Design review of a minibinder against Cas2

The site under review poses the problem of covering a hydrophobic face of beta strands while accommodating the charged and polar groups around it. Valines and aromatic rings lie close to arginines, an aspartate and backbone groups, and any polar atom that loses its water needs a new partner. The target is the CRISPR-associated endoribonuclease Cas2 from Gammaproteobacteria, and the binder is a helical miniprotein of 66 residues.

Target sequence: MYVVVFYDVPAKRTRLFYKLLARYLHWRQNSVFCGDLTEATYKRLRRELAELSEDDDRLAFVSTENRHNVTVEFVEHQKSRLDDGHQGSEVL

Starting binder sequence: QKSKMEVLLDSIIDYTREAFAQPGLSYEEIIDETVAANADLAKEAGFTDEQLRAFVEITAEIGFLN

Predicted starting complex, target first:
């Protein structure tokens, strides 16, 4: 599957995301990585990104993984979520 | 060989970089023009119109933050 990962995190932590993503994907430009992954590897990357993420970190994932063509997913991390509004993941 | 998604990503990045470097266009105008310019590539890559616009917006917003 082909995957594009975007991240918007504080400048102090961009190097951490760069180092993590570089183990799996190719740097395309600042805060953008892309490449081919297996589904199993993509799931592992998603888990590691979630563990690295802190409140108000925003990530976006674009992939071609199934017969439904393309998946676009926005993820905003919140530790103290009290409602289910637009503070969670969105799938388009 | 590049995948259709990789071709589309490259085209959007190049188009938005060039458009943002030019004065006179609003953010929405740049997005609208980028979407229009890449519609055929996006269709070949399997994007819906809504997904293409979201991809263009993500690329413009996040890809140009340092």
């Amino acid at each position: 599957m082909y995957v594009v990962v975007f991240y918007d995190v504080p400048a102090k932590r961009t190097r951490l995301f760069y180092k993590l993503l570089a183990r799996y994907l190719h740097w395309r430009q600042n805060s953008v990585f892309c490449g081919d992954l297996t589904e199993a590897t993509y799931k592992r990357l998603r888990r590691e990104l979630a563990e690295l993420s802190e409140d108000d970190d925003r990530l976006a994932f674009v992939s071609t993984e199934n017969r439904h063509n393309v998946t676009v997913e926005f993820v905003e991390h919140q530790k103290s979520r009290l409602d289910d509004g637009h503070q969670g993941s969105e799938v388009l | 060989q590049k995948s259709k998604m990789e071709v589309l990503l490259d085209s959007i990045i190049d188009y938005t970089r060039e458009a943002f470097a030019q004065p006179g266009l609003s953010y929405e105008e740049i997005i609208d023009e980028t979407v229009a310019a890449n519609a055929d590539l996006a269709k070949e890559a399997g994007f819906t119109d809504e997904q293409l616009r979201a991809f263009v917006e993500i690329t413009a917003e996040i890809g140009f933050l340092n």

Every complex described here is a computed model, and every outcome is a prediction drawn from such models rather than a measurement. Each round makes substitutions in the template, meaning the best binder so far, and is judged against it. The starting design is the first template.

Round 1. L9F and L65F replace two binder leucines with aromatic residues. Leu9, in helix 1, rests on target Val4 and Cys34, while Leu65, in a loop, only grazes target Asp8. With both in place, the binder is predicted to underperform the template. The model finds no reliable placement for the variant, so its contacts are unknown. A ring may be too bulky at position 9, although the two effects cannot be separated.

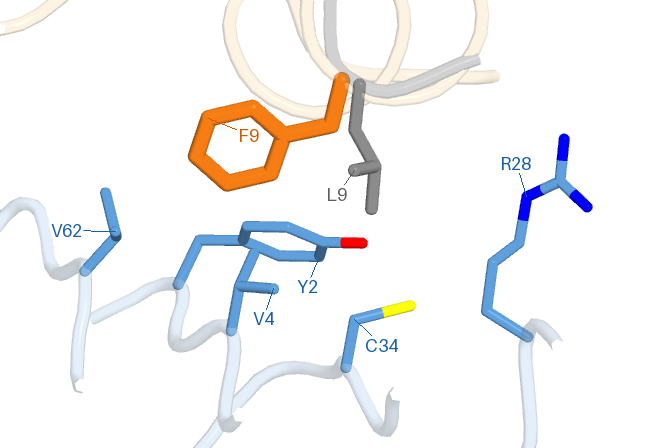
L9F laid onto the template's pose near target Tyr2, Val4 and Cys34, with the old side chain in gray, the new one in orange and target residues in blue. Each close-up shows one of several predicted models, with close polar atoms joined by dashes; a bond that most other predictions lack is treated as absent in the text.

Round 2. D10P, T59R and L65K come together. Binder Asp10 forms a salt bridge with target Arg28, Thr59 in helix 3 brushes target Phe6, and Leu65 lies at the edge of target Asp8. Against the target, the set makes for a worse binder in the prediction. No dependable complex emerges. Proline cannot keep the salt bridge and tends to disrupt a helix, while arginine brings charge toward a hydrophobic surface, so either could be responsible.

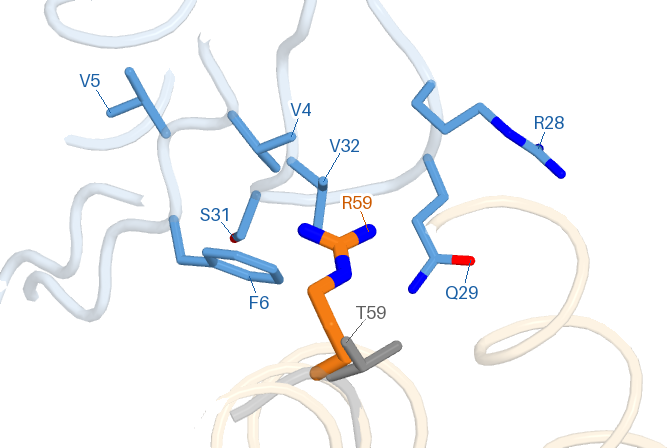
T59R superimposed on the template's pose, with target Val4, Phe6, Arg28 and Val32 among the residues drawn.

Round 3. E6R, D10N and E61N replace three acidic binder residues. Glu6 lies against target Tyr2, while Asp10 and Glu61 pair with target Arg28 and Arg58, respectively. With these substitutions, the binder is expected to bind less tightly. Its position on the target is uncertain. A plausible cause is electrostatic, since neutral amides cannot form salt bridges and the added arginine faces a site already bordered by positive charge.

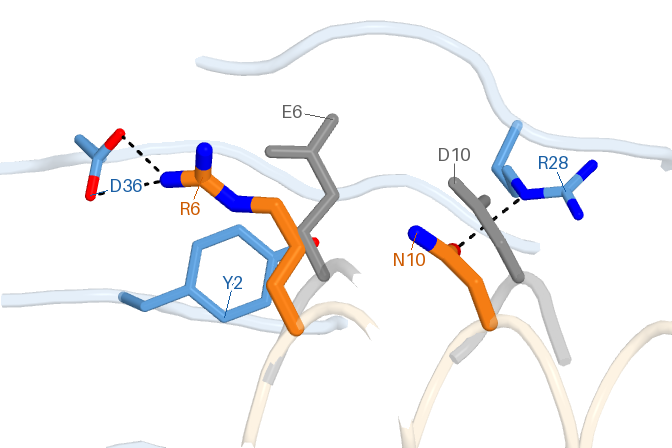
E6R and D10N beside target Tyr2, Arg28 and Asp36.

Round 4. L9I changes the binder leucine on target Val4 and Cys34, and F47Y changes a loop phenylalanine that covers target Val62 and Val70. With the pair in place, the binder is computed to fall short of the template. There is no trustworthy pose to inspect. Isoleucine branches close to the backbone and tyrosine adds a hydroxyl among valines, so either shape or polarity may be the difficulty.

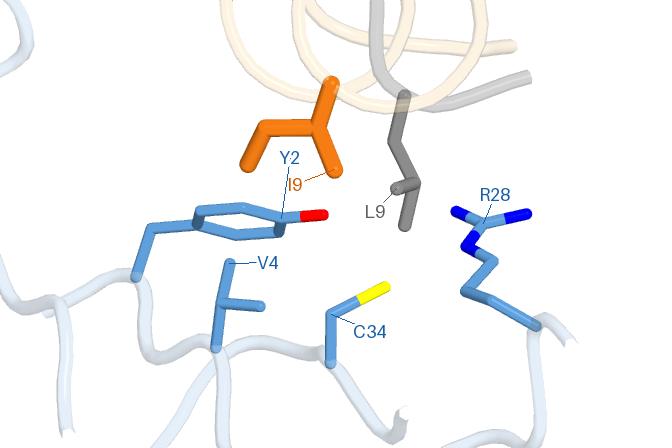
L9I with target Tyr2, Val4, Arg28 and Cys34.

Round 5. E6D shortens the binder side chain on target Tyr2. It comes with Q51Y in helix 3, where Gln51 hydrogen bonds to the backbone of target Val70 and Leu92 and lies against Val70 and Val72. Together they make for a worse predicted binder. The variant has no settled binding geometry. Aspartate may not reach the target ring, and tyrosine is unlikely to reproduce the hydrogen bonds of the glutamine amide.

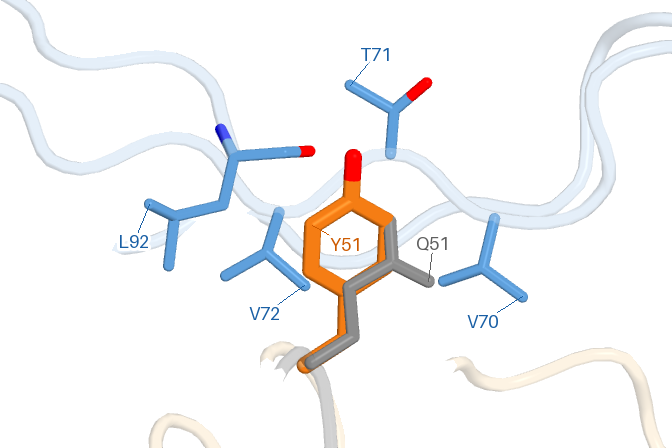
Q51Y overlaid on the template's pose next to target Val70, Thr71, Val72 and Leu92.

Round 6. M5L and L8R both fall in helix 1. Binder Met5 nestles among target Tyr2, Val62, Ser63 and Thr64, whereas Leu8 makes no consistent contact with the target. With these two, the binder is expected to bind less tightly, and the starting design remains the template. The model cannot place the variant with confidence. Leucine might fit differently from methionine, or arginine might disturb the binder's own packing, and this round cannot tell which.

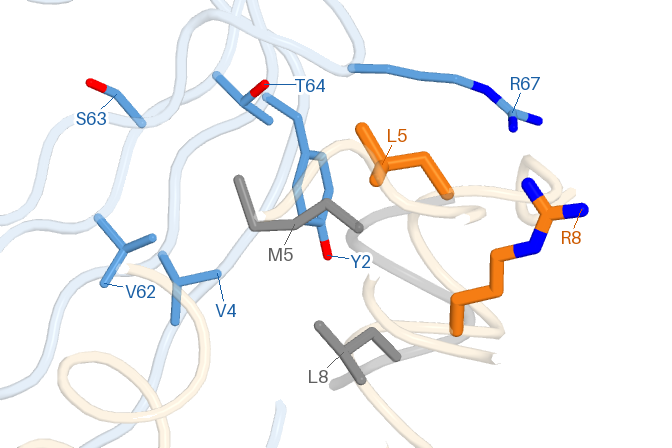
M5L and L8R with target Tyr2, Val4, Val62, Thr64 and Arg67.

Round 7. M5L returns with E57K and G63L, both in helix 3. Binder Met5 sits against target Tyr2 and Val62 through Thr64, Glu57 has no regular target partner, and Gly63 only skims target Gln29. With all three in place, the binder is predicted to outperform the template by a wide margin, and all are carried forward. Leu5 keeps the methionine's contacts and adds target Val4, Leu63 covers target Phe6 and Val32, and Lys57 stays out of steady contact. Target Tyr2 gains a contact from binder Ser3 and a hydrogen bond from Glu6, and binder Phe47 reaches target Thr64. Binder Leu9, Ile13 and Gln51 let go of target Cys34, Arg28 and Leu92, respectively. Fuller burial of the hydrophobic face is the likely benefit, though no single substitution can take the credit.

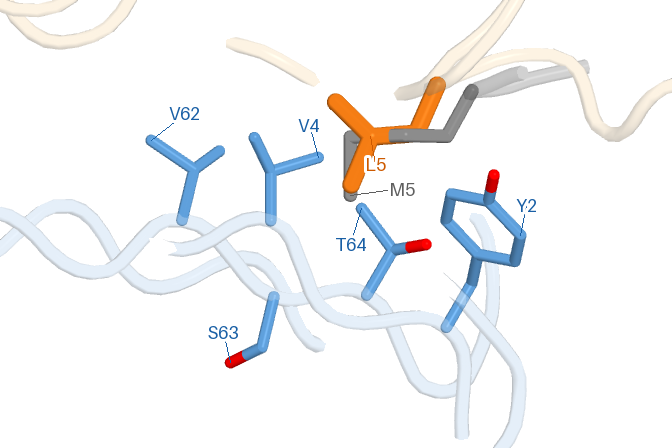
M5L among target Tyr2, Val4, Val62, Ser63 and Thr64.

Round 8. D10K and E61M replace the binder acids paired with target Arg28 and Arg58. Against the target, they make for a far worse binder in the model. No convincing pose is found. Neither new side chain can form a salt bridge with arginine, and Lys10 may be repelled by target Arg28. As in round 3, the two acids are removed together, leaving their separate worth unknown.

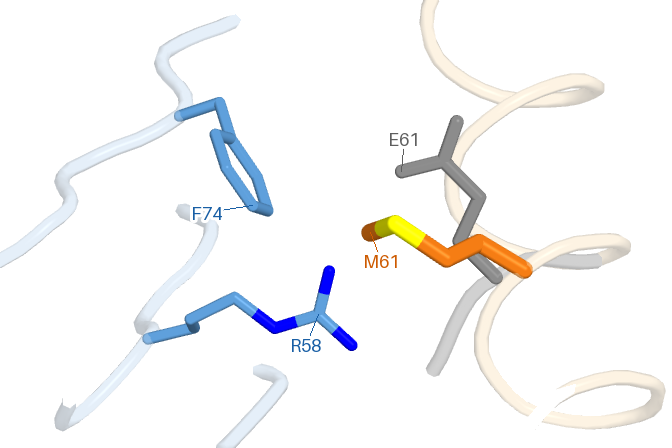
E61M laid onto the template's pose beside target Arg58 and Phe74.

Round 9. D10K is now combined with L63R. In the template, Asp10 pairs with target Arg28 and Leu63 lies on target Phe6 and Val32. With this combination, the binder is expected to bind much less tightly. Its contacts cannot be assigned reliably. Charge reversal beside an arginine and a new charge on a nonpolar patch are both reasonable explanations.

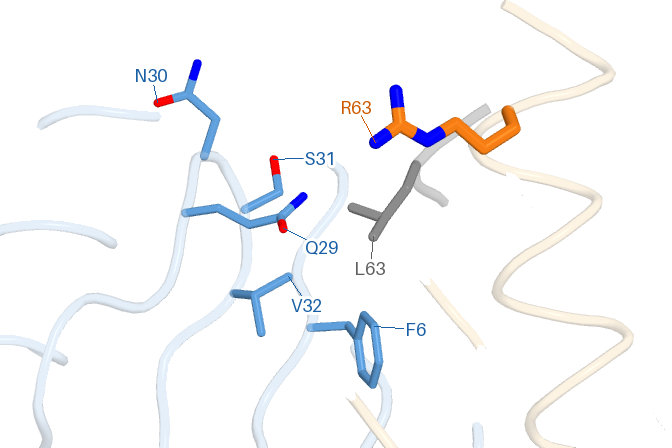
L63R superimposed on the template's pose near target Phe6, Gln29, Asn30, Ser31 and Val32.

Round 10. L9A and E44D shorten two binder side chains. Leu9 contacts target Val4, and Glu44 in helix 2 has only a glancing contact with target Arg67. With both in place, the binder is predicted to fall far below the template. The model yields no firm placement. Lost hydrophobic bulk at position 9 seems the likelier cause. Phenylalanine, isoleucine and alanine there have all appeared in losing variants, though always with another substitution.

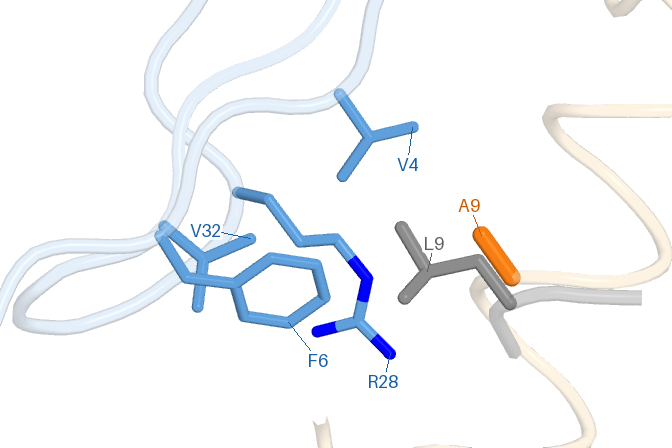
L9A with target Val4, Phe6, Arg28 and Val32.

Round 11. L5M and L63G restore two starting residues, and E33K reverses a charge in helix 2. Binder Leu5 touches target Tyr2, Val4 and Val62 through Thr64, Leu63 covers target Phe6 and Val32, and Glu33 has no lasting target contact. The set makes for a much worse predicted binder, without a credible pose. Lys57 is still present, which suggests that one or both leucines drive the gain in round 7, although E33K clouds that inference.

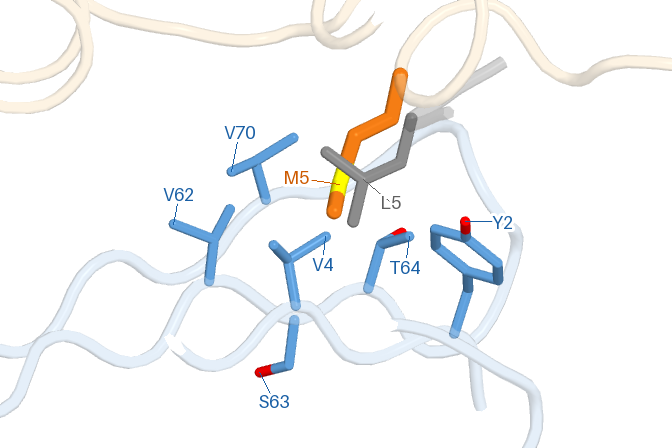
L5M among target Tyr2, Val4, Val62, Ser63, Thr64 and Val70.

Round 12. A39R alone changes a helix 2 alanine that has no steady partner on the target. With A39R, the binder is expected to bind more tightly, and it becomes the template. Arg39 makes no persistent target contact either, so the contacts do not explain the gain. An effect on the binder's own helix or overall charge is possible.

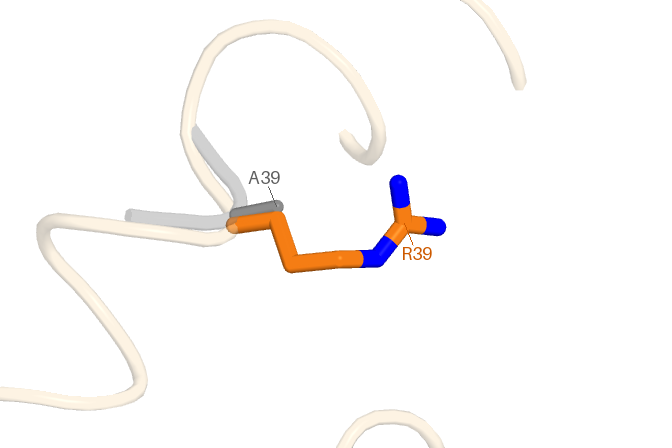
A39R on the binder, with no target residue near enough to be drawn.

Round 13. K4P changes binder Lys4, at the start of helix 1 and without a regular target contact. T59V changes Thr59, which lightly touches target Phe6. With the two in place, the binder is computed to outperform the template, and both are kept. Pro4 now rests against target Arg67 and Val59 against target Phe6, while binder Phe47 loses target Thr64. Valine exchanges threonine's hydroxyl for a methyl, which probably suits the aromatic neighbour, and proline is usually tolerated in a helix's first turn. Either or both may contribute.

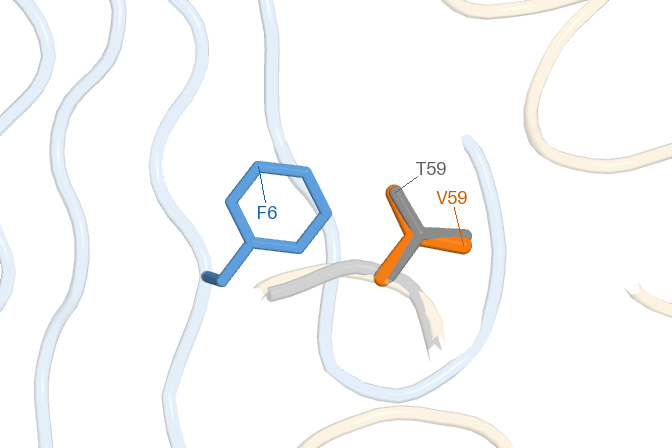
T59V next to target Phe6.

Round 14. R17K alters a helix 1 arginine that just reaches target Gln29, and L63E alters the binder leucine on target Phe6 and Val32. Against the target, the pair makes for a far worse binder in the prediction. No reliable complex is obtained. The cost of burying a carboxylate is the more plausible cause. Arginine, glycine and glutamate at position 63 all accompany large losses, consistent with a need for nonpolar bulk, although none is tested alone.

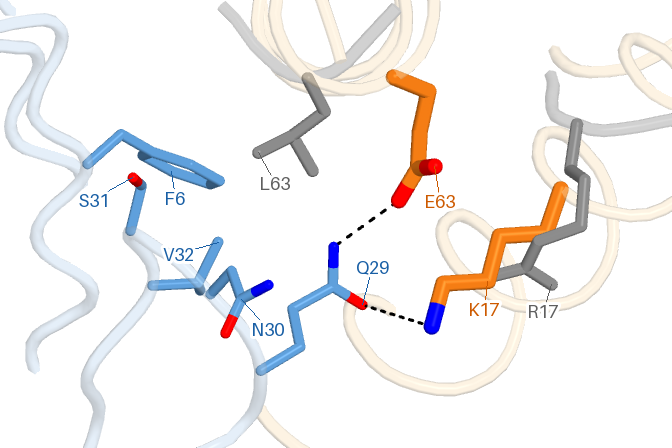
L63E and R17K with target Phe6, Gln29, Asn30, Ser31 and Val32.

Round 15. A45L enlarges a helix 2 alanine in marginal contact with target Thr64, Arg67 and Val70. With A45L, the binder is expected to bind about as tightly, and the template keeps alanine. Leu45 only brushes target Asn66, Arg67 and Val70. Binder Glu6 gains a salt bridge with target Arg28 and Phe47 regains target Thr64, but binder Lys2 approaches the like charge of Arg28 and Pro4 leaves target Arg67. These changes may roughly cancel.

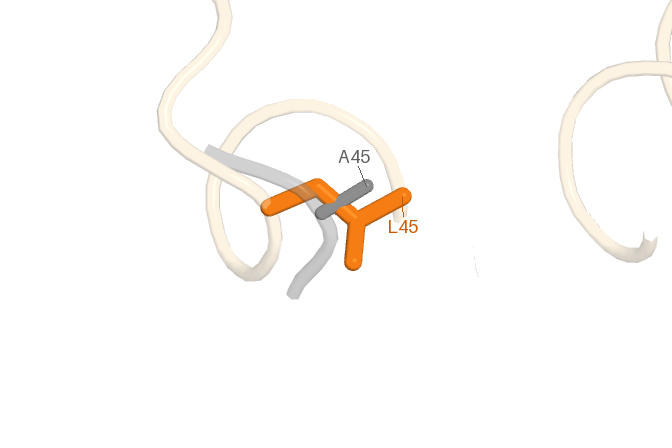
A45L in close-up, with no target residue within drawing range.

Round 16. A54L and I58V redistribute bulk along helix 3. In the current template, Ala54 scarcely reaches target Val72, and Ile58 sits on target Phe6 and Ala60. With both in place, the binder is predicted to underperform the template by a large margin. Yet Leu54 now lies against target Val72, and Val58 keeps both partners while adding target Phe74. The contacts do not account for the loss. Crowding at position 54 or a looser fit at 58 is conceivable.

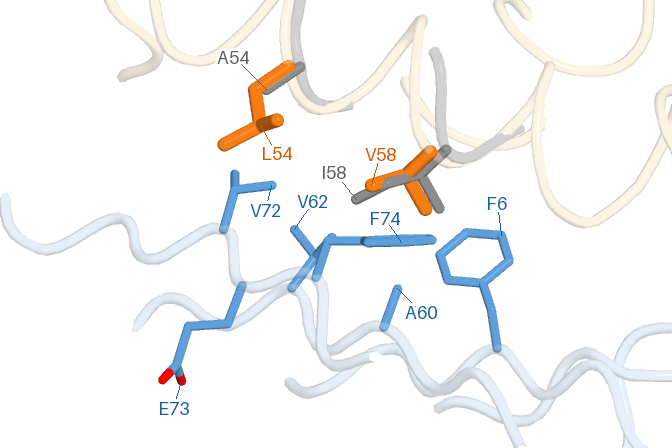
I58V and A54L with target Phe6, Ala60, Val62, Val72 and Phe74.

Round 17. Q51S shortens the binder glutamine that hydrogen bonds to the backbone of target Val70 and lies along Val70 and Val72. The substitution makes for a worse predicted binder. Ser51 hardly reaches either valine, and the hydrogen bond is gone. Binder Ala54 gains a contact with target Val72 while Phe47 loses its own. Serine is polar but apparently too short to do the glutamine's work.

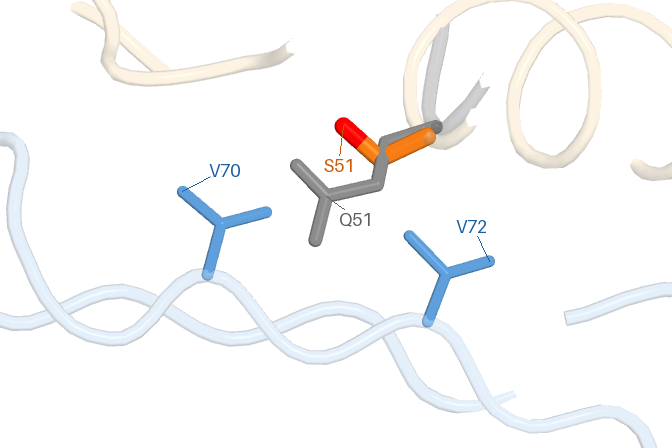
Q51S beside target Val70 and Val72.

Round 18. F55I replaces the helix 3 phenylalanine that lies against target Phe6 and Val62. With F55I, the binder is expected to bind much less tightly. The model no longer settles on a pose, and here the loss belongs to one substitution. Hydrophobic character alone seems insufficient, probably because isoleucine lacks the reach and flat surface of the ring.

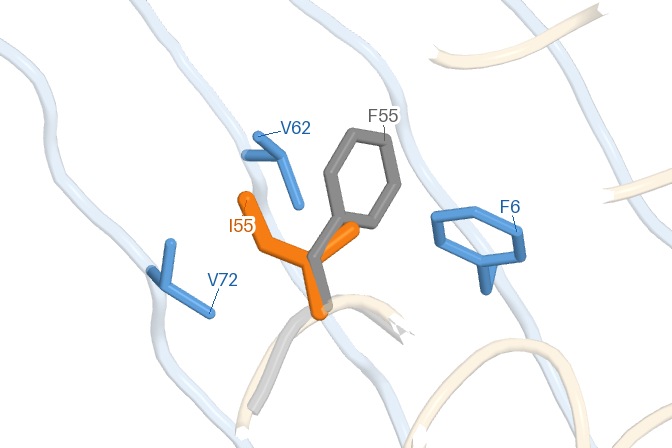
F55I overlaid on the template's pose with target Phe6, Val62 and Val72.

The best design overall is the template from round 13. It carries K4P, M5L, A39R, E57K, T59V and G63L, is predicted to be a far better binder than the starting design, and has a confidently modelled interface.

Final binder sequence: QKSPLEVLLDSIIDYTREAFAQPGLSYEEIIDETVAANRDLAKEAGFTDEQLRAFVKIVAEILFLN

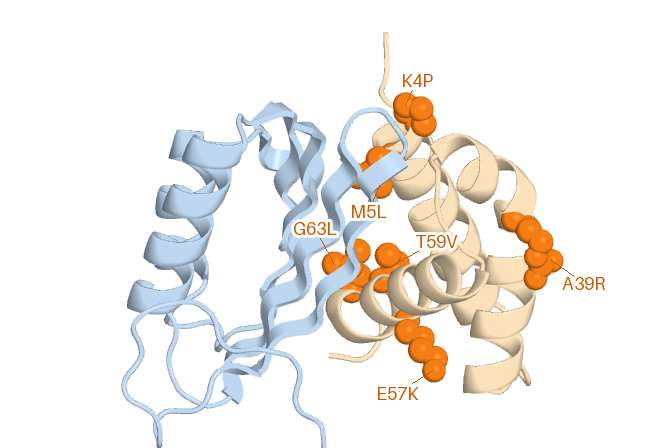
The whole final complex, with the target in pale blue, the binder in pale orange and the side chains that differ from the start as orange spheres.

The predictions favor a binder that covers the target's strands with closely fitted nonpolar side chains. Target Phe6 is the centre of that surface, contacted by binder Leu9, Phe55, Ile58, Val59, Ile62 and Leu63. The clearest evidence supports the aromatic ring at position 55, while support for leucine at 9 and 63 and valine at 59 comes from combined substitutions. Binder Leu5 extends the cover over target Tyr2, Val4 and Val62, and binder Phe47 continues it onto target Val70 and Val72.

Around that surface, the models favor glutamine at binder position 51, long enough to hydrogen bond to the backbone of target Val70, and acids at 10 and 61 facing target Arg28 and Arg58. Binder Glu6 on target Tyr2 and Pro4 on target Arg67 are reasonable to retain, as is binder Arg39, whose predicted benefit has no contact to explain it. The predictions argue against removing both salt bridges, placing charge at 59 or 63, shrinking the side chains at 9, 51 or 55, and combining leucine at 54 with valine at 58, even though that pair adds contacts.